User: The target is a chemotaxis protein methyltransferase from Alphaproteobacteria: MTASSLALRPTGGADDGDRIDDSSFSRIATLVNRQTGIRLPPSKRLMVEARLRRRVRACGQPNLAAYCRFLFQEGGLDREALHLIDVVTTNKTDFFRESDHFRFLAGPGLDAMLGRAGGGRRTRLKLWSAASSIGAEAYTIAMVLAEAAARGPGFDFTVLGTDISTAVLAHAKMAIYPTAFAAPVPEGLRHRYFMEARDPVRQEVRVVPELRARVSFARLNLMDTRYAVDSDFDAIFLRNVLIYFERDVQIAVVGRLIRHIRPGGFLFLGHSESGIAAELPLRQLAPATFQVE

The starting design is an 88-residue minibinder: MSEREKLIEASEEAGKDFARLLRERGNLEEYFELEYTVTVEGKEYTVIISYNPDDGGFLTLEVYTADGKFVLIDSLNQEGEILYVRIA

Modelled complex:
Amino acid sequence: MTASSLALRPTGGADDGDRIDDSSFSRIATLVNRQTGIRLPPSKRLMVEARLRRRVRACGQPNLAAYCRFLFQEGGLDREALHLIDVVTTNKTDFFRESDHFRFLAGPGLDAMLGRAGGGRRTRLKLWSAASSIGAEAYTIAMVLAEAAARGPGFDFTVLGTDISTAVLAHAKMAIYPTAFAAPVPEGLRHRYFMEARDPVRQEVRVVPELRARVSFARLNLMDTRYAVDSDFDAIFLRNVLIYFERDVQIAVVGRLIRHIRPGGFLFLGHSESGIAAELPLRQLAPATFQVE
Amino acid sequence: MSEREKLIEASEEAGKDFARLLRERGNLEEYFELEYTVTVEGKEYTVIISYNPDDGGFLTLEVYTADGKFVLIDSLNQEGEILYVRIA
């Protein structure tokens, strides 16, 4: 009855203090864009408010207005910024997102990339995480390959991460994340490949140096007509970014990326994005998993 | 205090000494590494501290037993303060 009798429901535009004012929303949007490259237009305000209510509760704040005062007037931003970015951007940057791709990478994909029938010609693998954001995909690829290299016949590998935002790439290079952000990482890998912040109030982890040494980051705009990066990649990941482009642009971007994949190499798309593959010289091997012809 | 906590504390002194030597060397363009020996509860440990110019200004501190078994790894700031820890 108390919940169903609340006069605070938005039928008359009442100010109930459970909203983010325009100034605070602008500062949050700027922070998120600077760190991730993700735009948060005013049409996303309700989504941002909904996601931040989890942080309101976690920080012990009574409402969104108090949370924003905590962030911007009470010195809370330093400790809270990474958690804020995580909850607002979770859908784009998860470790082990669409995990079937990584099972393929560690299994039949690995055997094919190493060219077992070709002998020792493929003892070094090159992979590319295109539109890598803050690095979760790139480091997931690196973790999967590091485990495979440690448990089977040895091989070397590198991972290239690219994005348009230099601020996002700087974040990815530092490889510092909220502890909760690493939760999708299997426990054994989390213990092996992450360091924990000494100050427990920060609730942060950092990717270990041995894994960071395998991953490089470079600025690249997928809209460019040519990409100034290496060729003959064994696999490219282009996941969960095509939805921001028109279809003809999507086909052009993927067509350019395919030219950087060696014959018989792989392309991984987002599962919701894989429909454009029918218009390209790709053979589907598994859901959202393609081999270049 | 646990043996691991004592080891982290002892290694922090090595970290600060390395940071001082790095500043005195004055060359942040090159890889630089030093080895220290620390003793905790009668056992000797090897502490290797390195600076890699490609690592965003952090230092790496690794601890091994005298016979070479990995014990822990830390990420330090350039003042030699431990920021992130992973224990074996």

How does it sit on the target?

Advisor: All structures and binding outcomes here are computational estimates, and none has been measured. The binder's fifth strand runs along the target, with Leu83 and Val85 making backbone hydrogen bonds to target Arg198 and Glu196. Between them, Tyr84 lies against a patch including target Ile176, Met195 and Arg206, and hydrogen-bonds to target Glu204.

On the binder's fourth strand, Ile73 and Ser75 touch target Met195. A binder loop sets Phe58 against target Met174, Ile176 and Arg206, and pairs Asp55 with target Arg206 and Arg212. From the first helix, Glu12 forms a salt bridge with target Arg198.

User: Does the substitution D55N undermine what the starting design already does well?

Advisor: Yes, it is predicted to undermine binding. Binder Asp55 forms salt bridges with target Arg206 and Arg212, and asparagine offers a similar shape without the charge. Losing that attraction is the likely cause, though the variant cannot be placed reliably, so its contacts are unknown. Asp55 stays.

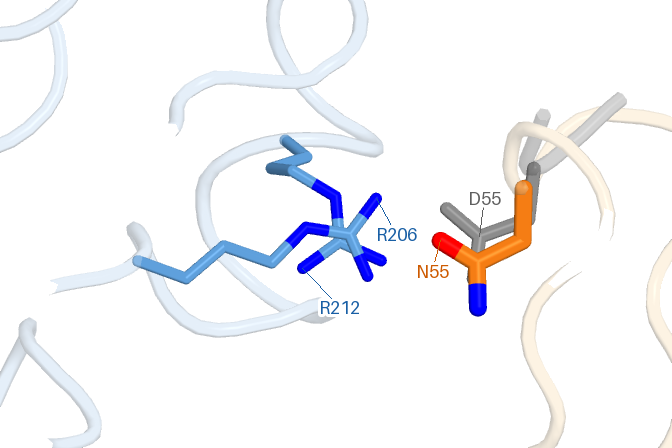
D55N laid onto the starting design's pose, with the old side chain in gray, the new one in orange, and target Arg206 and Arg212 in blue. Only one of the repeated predictions is pictured each time, with dashes for its possible hydrogen bonds; the text goes by what most predictions agree on, which may be fewer bonds.

User: Where does G56M land relative to the starting design?

Advisor: Above it in predicted binding, making it the best design so far. Gly56 in the binder's loop only grazes target Met174, whereas methionine rests against both Lys173 and Met174. The gain could come from that contact, or simply from replacing a flexible glycine and steadying the loop.

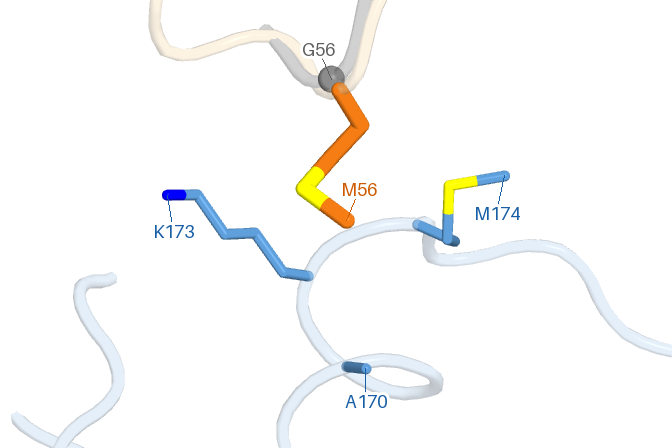
G56M beside target Ala170, Lys173 and Met174.

User: E9N+D74A would impair recognition of the target. True?

Advisor: Not true; predicted recognition improves greatly, and both substitutions carry forward. In the binder's first helix, Glu9 has no lasting target contact, while Asn9 hydrogen-bonds to target Arg198. Position 74, on the fourth strand, only brushes target Met195 with either side chain, so any benefit from alanine may lie within the binder's fold. This trial cannot divide the credit.

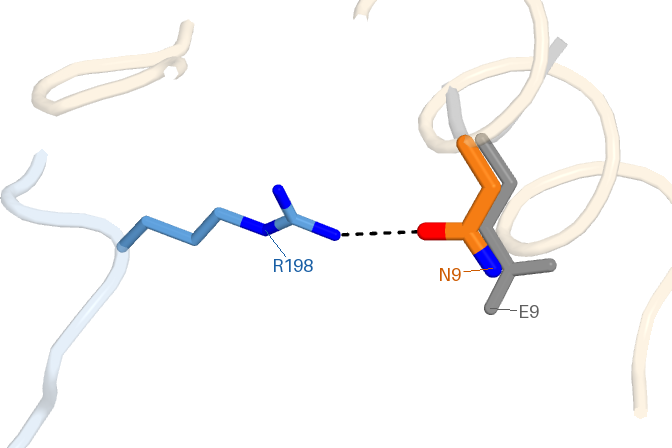
E9N beside target Arg198.

User: Estimate whether F58Y+Y84V improves, impairs or maintains binding.

Advisor: It is expected to impair binding severely, so neither is kept. Binder Tyr58 touches the same target residues as phenylalanine. Val84 still meets target Met195, Glu196, Ala197 and Arg206, but loses Ile176, Val205 and the hydrogen bond to Glu204. A new contact between binder Ile8 and target Arg198 does not compensate. Shrinking Tyr84 looks costly, although the added hydroxyl at 58 may also hurt.

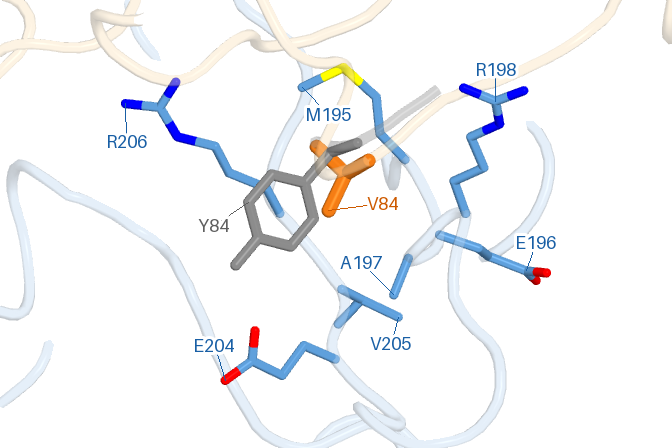
Y84V among target residues including Met195, Glu204, Val205 and Arg206.

User: If the I73R+I82V variant were made, would it lose grip on the target?

Advisor: Yes, its modelled grip loosens, and both are dropped. Binder Arg73 keeps target Pro209 and gains a salt bridge to Glu210, but gives up Met195. Binder Val82, in a loop, still leans on target Arg198. Elsewhere, binder Ile8 gains contact with that arginine, and Arg86 loses target Phe194. Trading nonpolar packing for a charge pair may be unfavorable, but neither substitution is isolated.

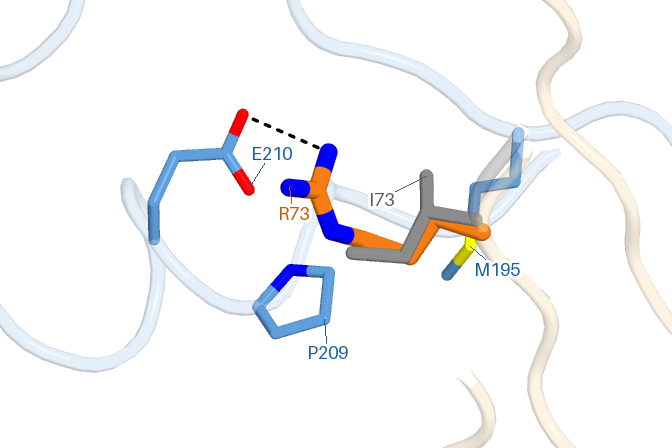
I73R with target Met195, Pro209 and Glu210.

User: Does N9Y+T60E undermine the best design so far?

Advisor: Yes, the prediction is weaker binding, so neither stays. Binder Tyr9 loses the hydrogen bond to target Arg198. On the third strand, Glu60 keeps threonine's contact with target Pro209 and adds salt bridges to Arg206 and Arg212, while binder Ile73 shifts from target Pro209 to Val208. Those arginines already pair with binder Asp55, so another acid may add little, though either substitution could be responsible.

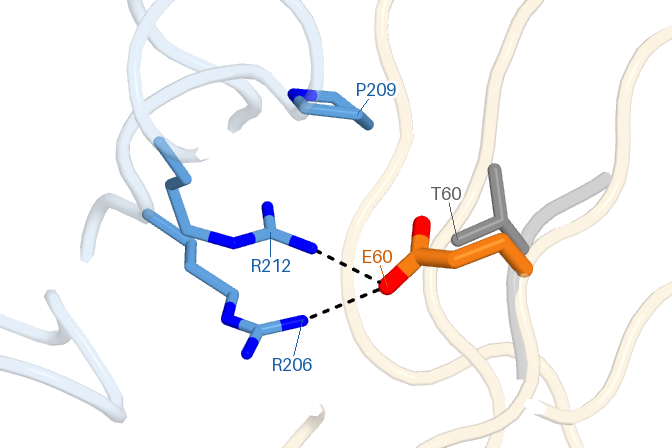
T60E with target Arg206, Pro209 and Arg212.

User: Where does S75D land relative to the best design so far?

Advisor: Below it in computed binding, so Ser75 remains. This binder serine hydrogen-bonds to target Arg206. Aspartate touches target Met195 and forms salt bridges with Arg206 and Arg212, but binder Phe58 loses target Ile176, and Tyr84 no longer packs against target Glu204. The new charge pairs seem to come at the expense of the surrounding fit.

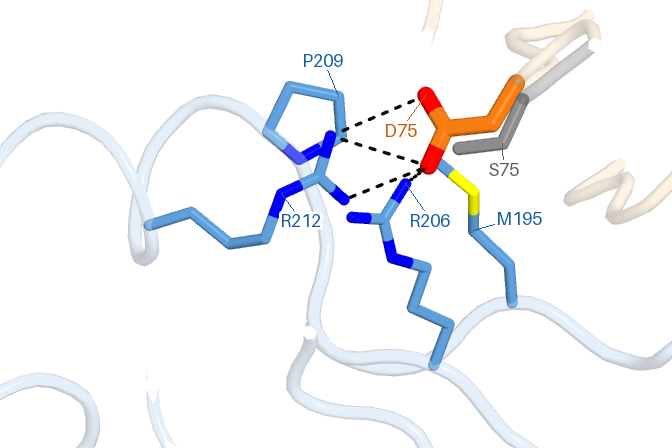
S75D with target Met195, Arg206, Pro209 and Arg212.

User: I73V would impair recognition of the target. True?

Advisor: Not true; recognition is predicted to improve, and Val73 joins the best design so far. Both side chains sit against target Met195 and Pro209, so the contacts do not explain the gain. Valine suits a strand and is a little smaller, which may allow an easier fit.

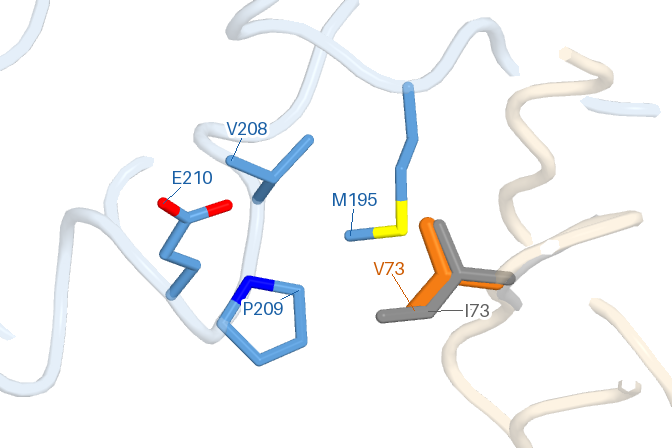
I73V with target Met195, Val208, Pro209 and Glu210.

User: Is S75V likely to improve, impair or maintain binding?

Advisor: It is predicted to impair binding sharply and is set aside. Binder Val75 touches target Met195, but its side chain cannot hydrogen-bond to Arg206. Binder Met56 also loses target Ala170, and Phe58 again loses target Ile176. Together with the aspartate trial, this suggests a tight site that suits serine's small, neutral hydroxyl.

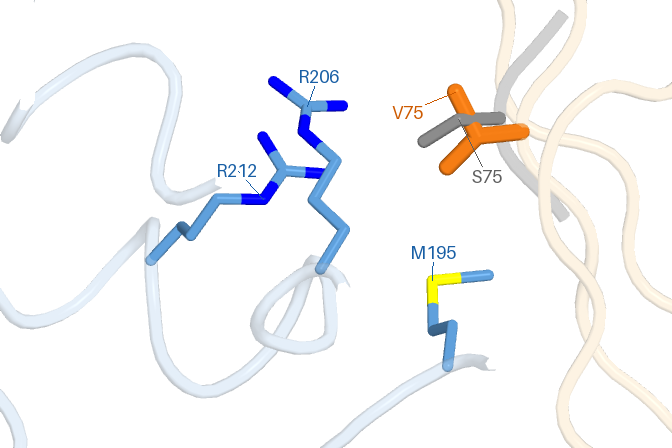
S75V with target Met195, Arg206 and Arg212.

User: Would an I82D variant lose grip on the target?

Advisor: Yes, its grip is expected to loosen, so Ile82 stays. The binder's isoleucine lies against target Arg198, and aspartate replaces that packing with a salt bridge. Binder Val85 gains contact with the same arginine, while Asn9 loses its hydrogen bond to it. Arginine has a nonpolar stem as well as a charged tip, and covering it may be worth more here than another charge pair.

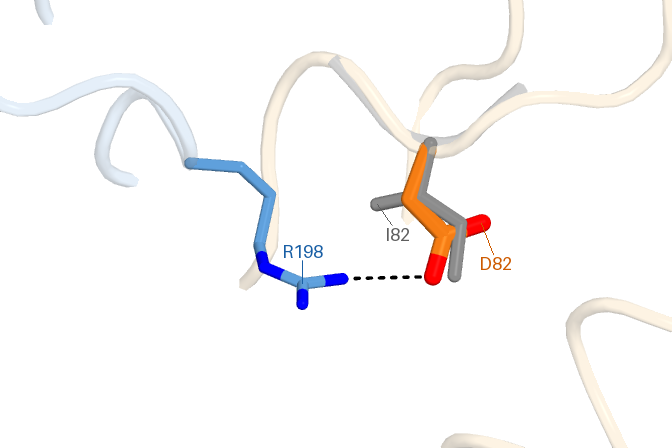
I82D beside target Arg198.

User: Does L83V undermine what the best design so far does well?

Advisor: No, it keeps pace in the predictions, though Leu83 is retained. Either binder residue bonds to target Arg198 through the backbone, which probably explains the tolerance. Binder Asn9 loses its hydrogen bond here too, without evident cost, so that bond appears dispensable.

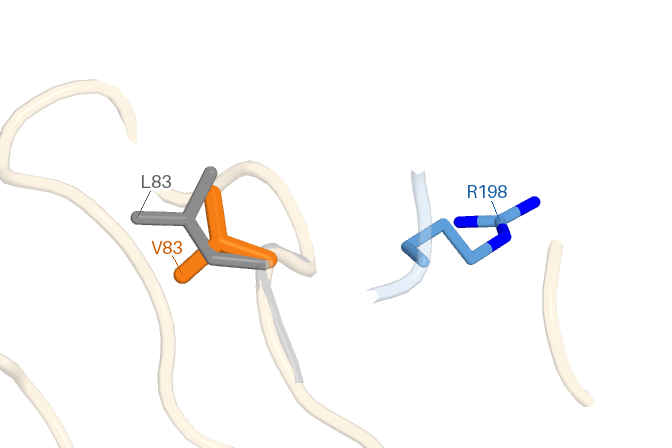
L83V beside target Arg198.

User: Where does N27D land against the best design so far?

Advisor: On par in predicted binding, and it is not carried forward. This binder loop position makes no persistent target contact as either asparagine or aspartate, so the added charge presumably has little to act on.

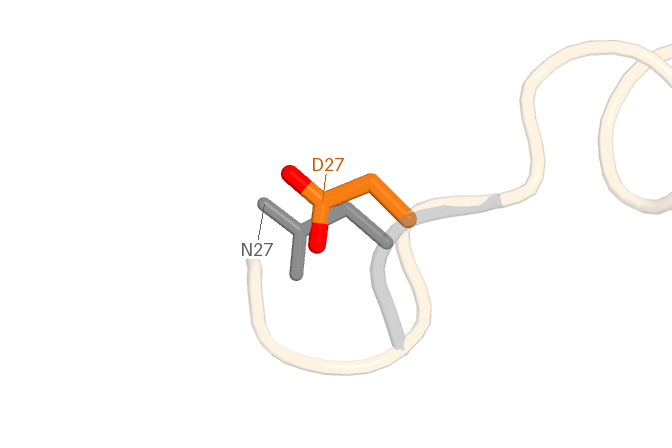
N27D, with no target residue close enough to be drawn.

User: M56R would impair recognition of the target. True?

Advisor: Not true; modelled recognition stays steady, and Met56 is kept. The binder's methionine rests on target Ala170, Lys173 and Met174, while arginine finds no stable partner. Since those contacts can go without penalty, the earlier gain may owe more to replacing glycine than to methionine's particular packing.

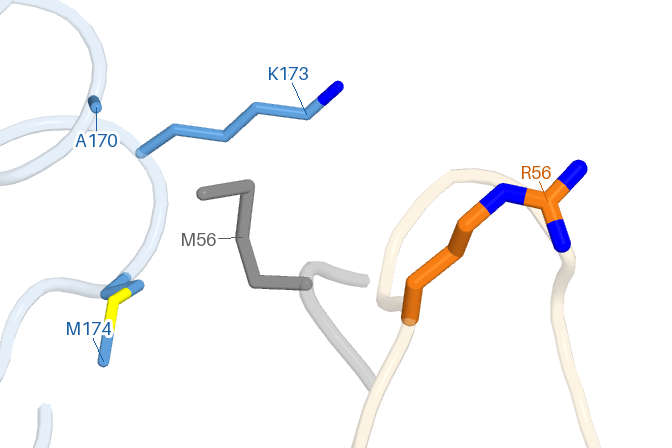
M56R with target Ala170, Lys173 and Met174.

User: Estimate whether I8S+F58A improves, impairs or maintains binding.

Advisor: The prediction is a large impairment, and both are discarded. Binder Ala58 loses the ring's packing against target Met174, Ile176 and Arg206, and only skims Arg212. Binder Asp55 also loses its salt bridge to target Arg206, and Met56 parts from target Ala170. Removing the ring plausibly unsettles the loop. Binder position 8 hardly reaches target Arg198 either way, but serine could weaken its helix and share the blame.

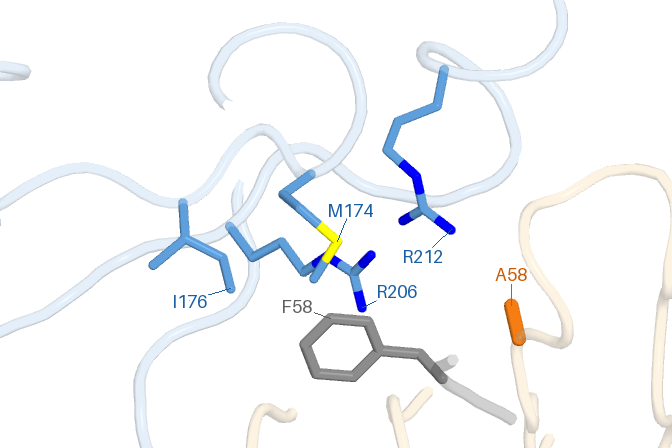
F58A with target Met174, Ile176, Arg206 and Arg212.

User: If R86I+I87L were made, would it lose grip?

Advisor: Yes, its computed grip loosens, so neither is adopted. On the binder's fifth strand, Arg86 hydrogen-bonds to the backbone of target His191 and Arg192 and lies along Arg192, Phe194 and Met195. Isoleucine touches target His191, Arg192 and Met195, but loses Phe194 and the hydrogen bonds. Binder Leu87 loses only a faint contact with target His191. That points toward position 86, without isolating it.

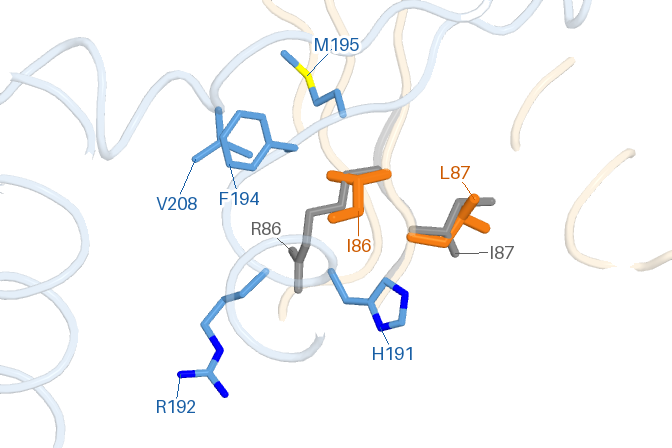
R86I+I87L with target His191, Arg192, Phe194, Met195 and Val208.

User: Which design ranks best overall?

Advisor: The one carrying E9N+G56M+I73V+D74A, which has a confidently modelled interface and far better predicted binding than the start. Its sequence is: MSEREKLINASEEAGKDFARLLRERGNLEEYFELEYTVTVEGKEYTVIISYNPDDMGFLTLEVYTADGKFVLVASLNQEGEILYVRIA

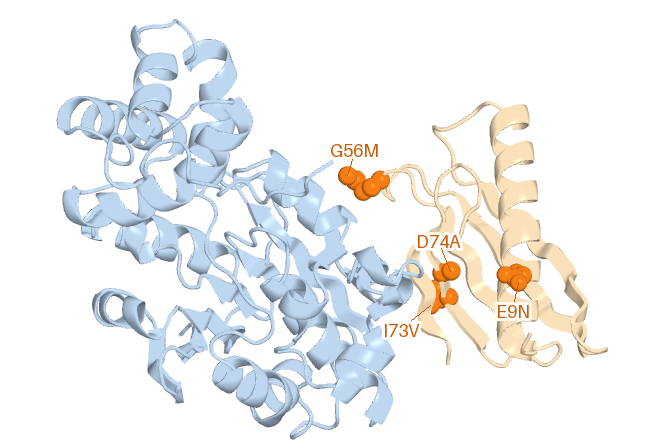
The whole final complex, with the target in pale blue, the binder in pale orange and the side chains that differ from the start as orange spheres.

User: What does this target want from a binder?

Advisor: The predictions favor a binder strand that pairs through positions 83 and 85 with the backbone of target Arg198 and Glu196, plus a negative charge at 55 facing target Arg206 and Arg212. They also favor a small hydroxyl at 75, a compact nonpolar valine at 73 against target Met195 and Pro209, and a nonpolar side chain at 82 against target Arg198. At 56, methionine or arginine serves better than glycine.

Paired substitutions give less direct support for the binder's aromatic Phe58 and Tyr84, for the long, hydrogen-bonding Arg86, and for Asn9 together with Ala74.

The predictions argue against neutralizing Asp55, enlarging Ser75 or shrinking those aromatic rings. They also discourage adding charges merely because an opposite charge is near: the variants with new salt bridges from binder positions 60, 73, 75 and 82 all rank lower, and each gives up existing contacts.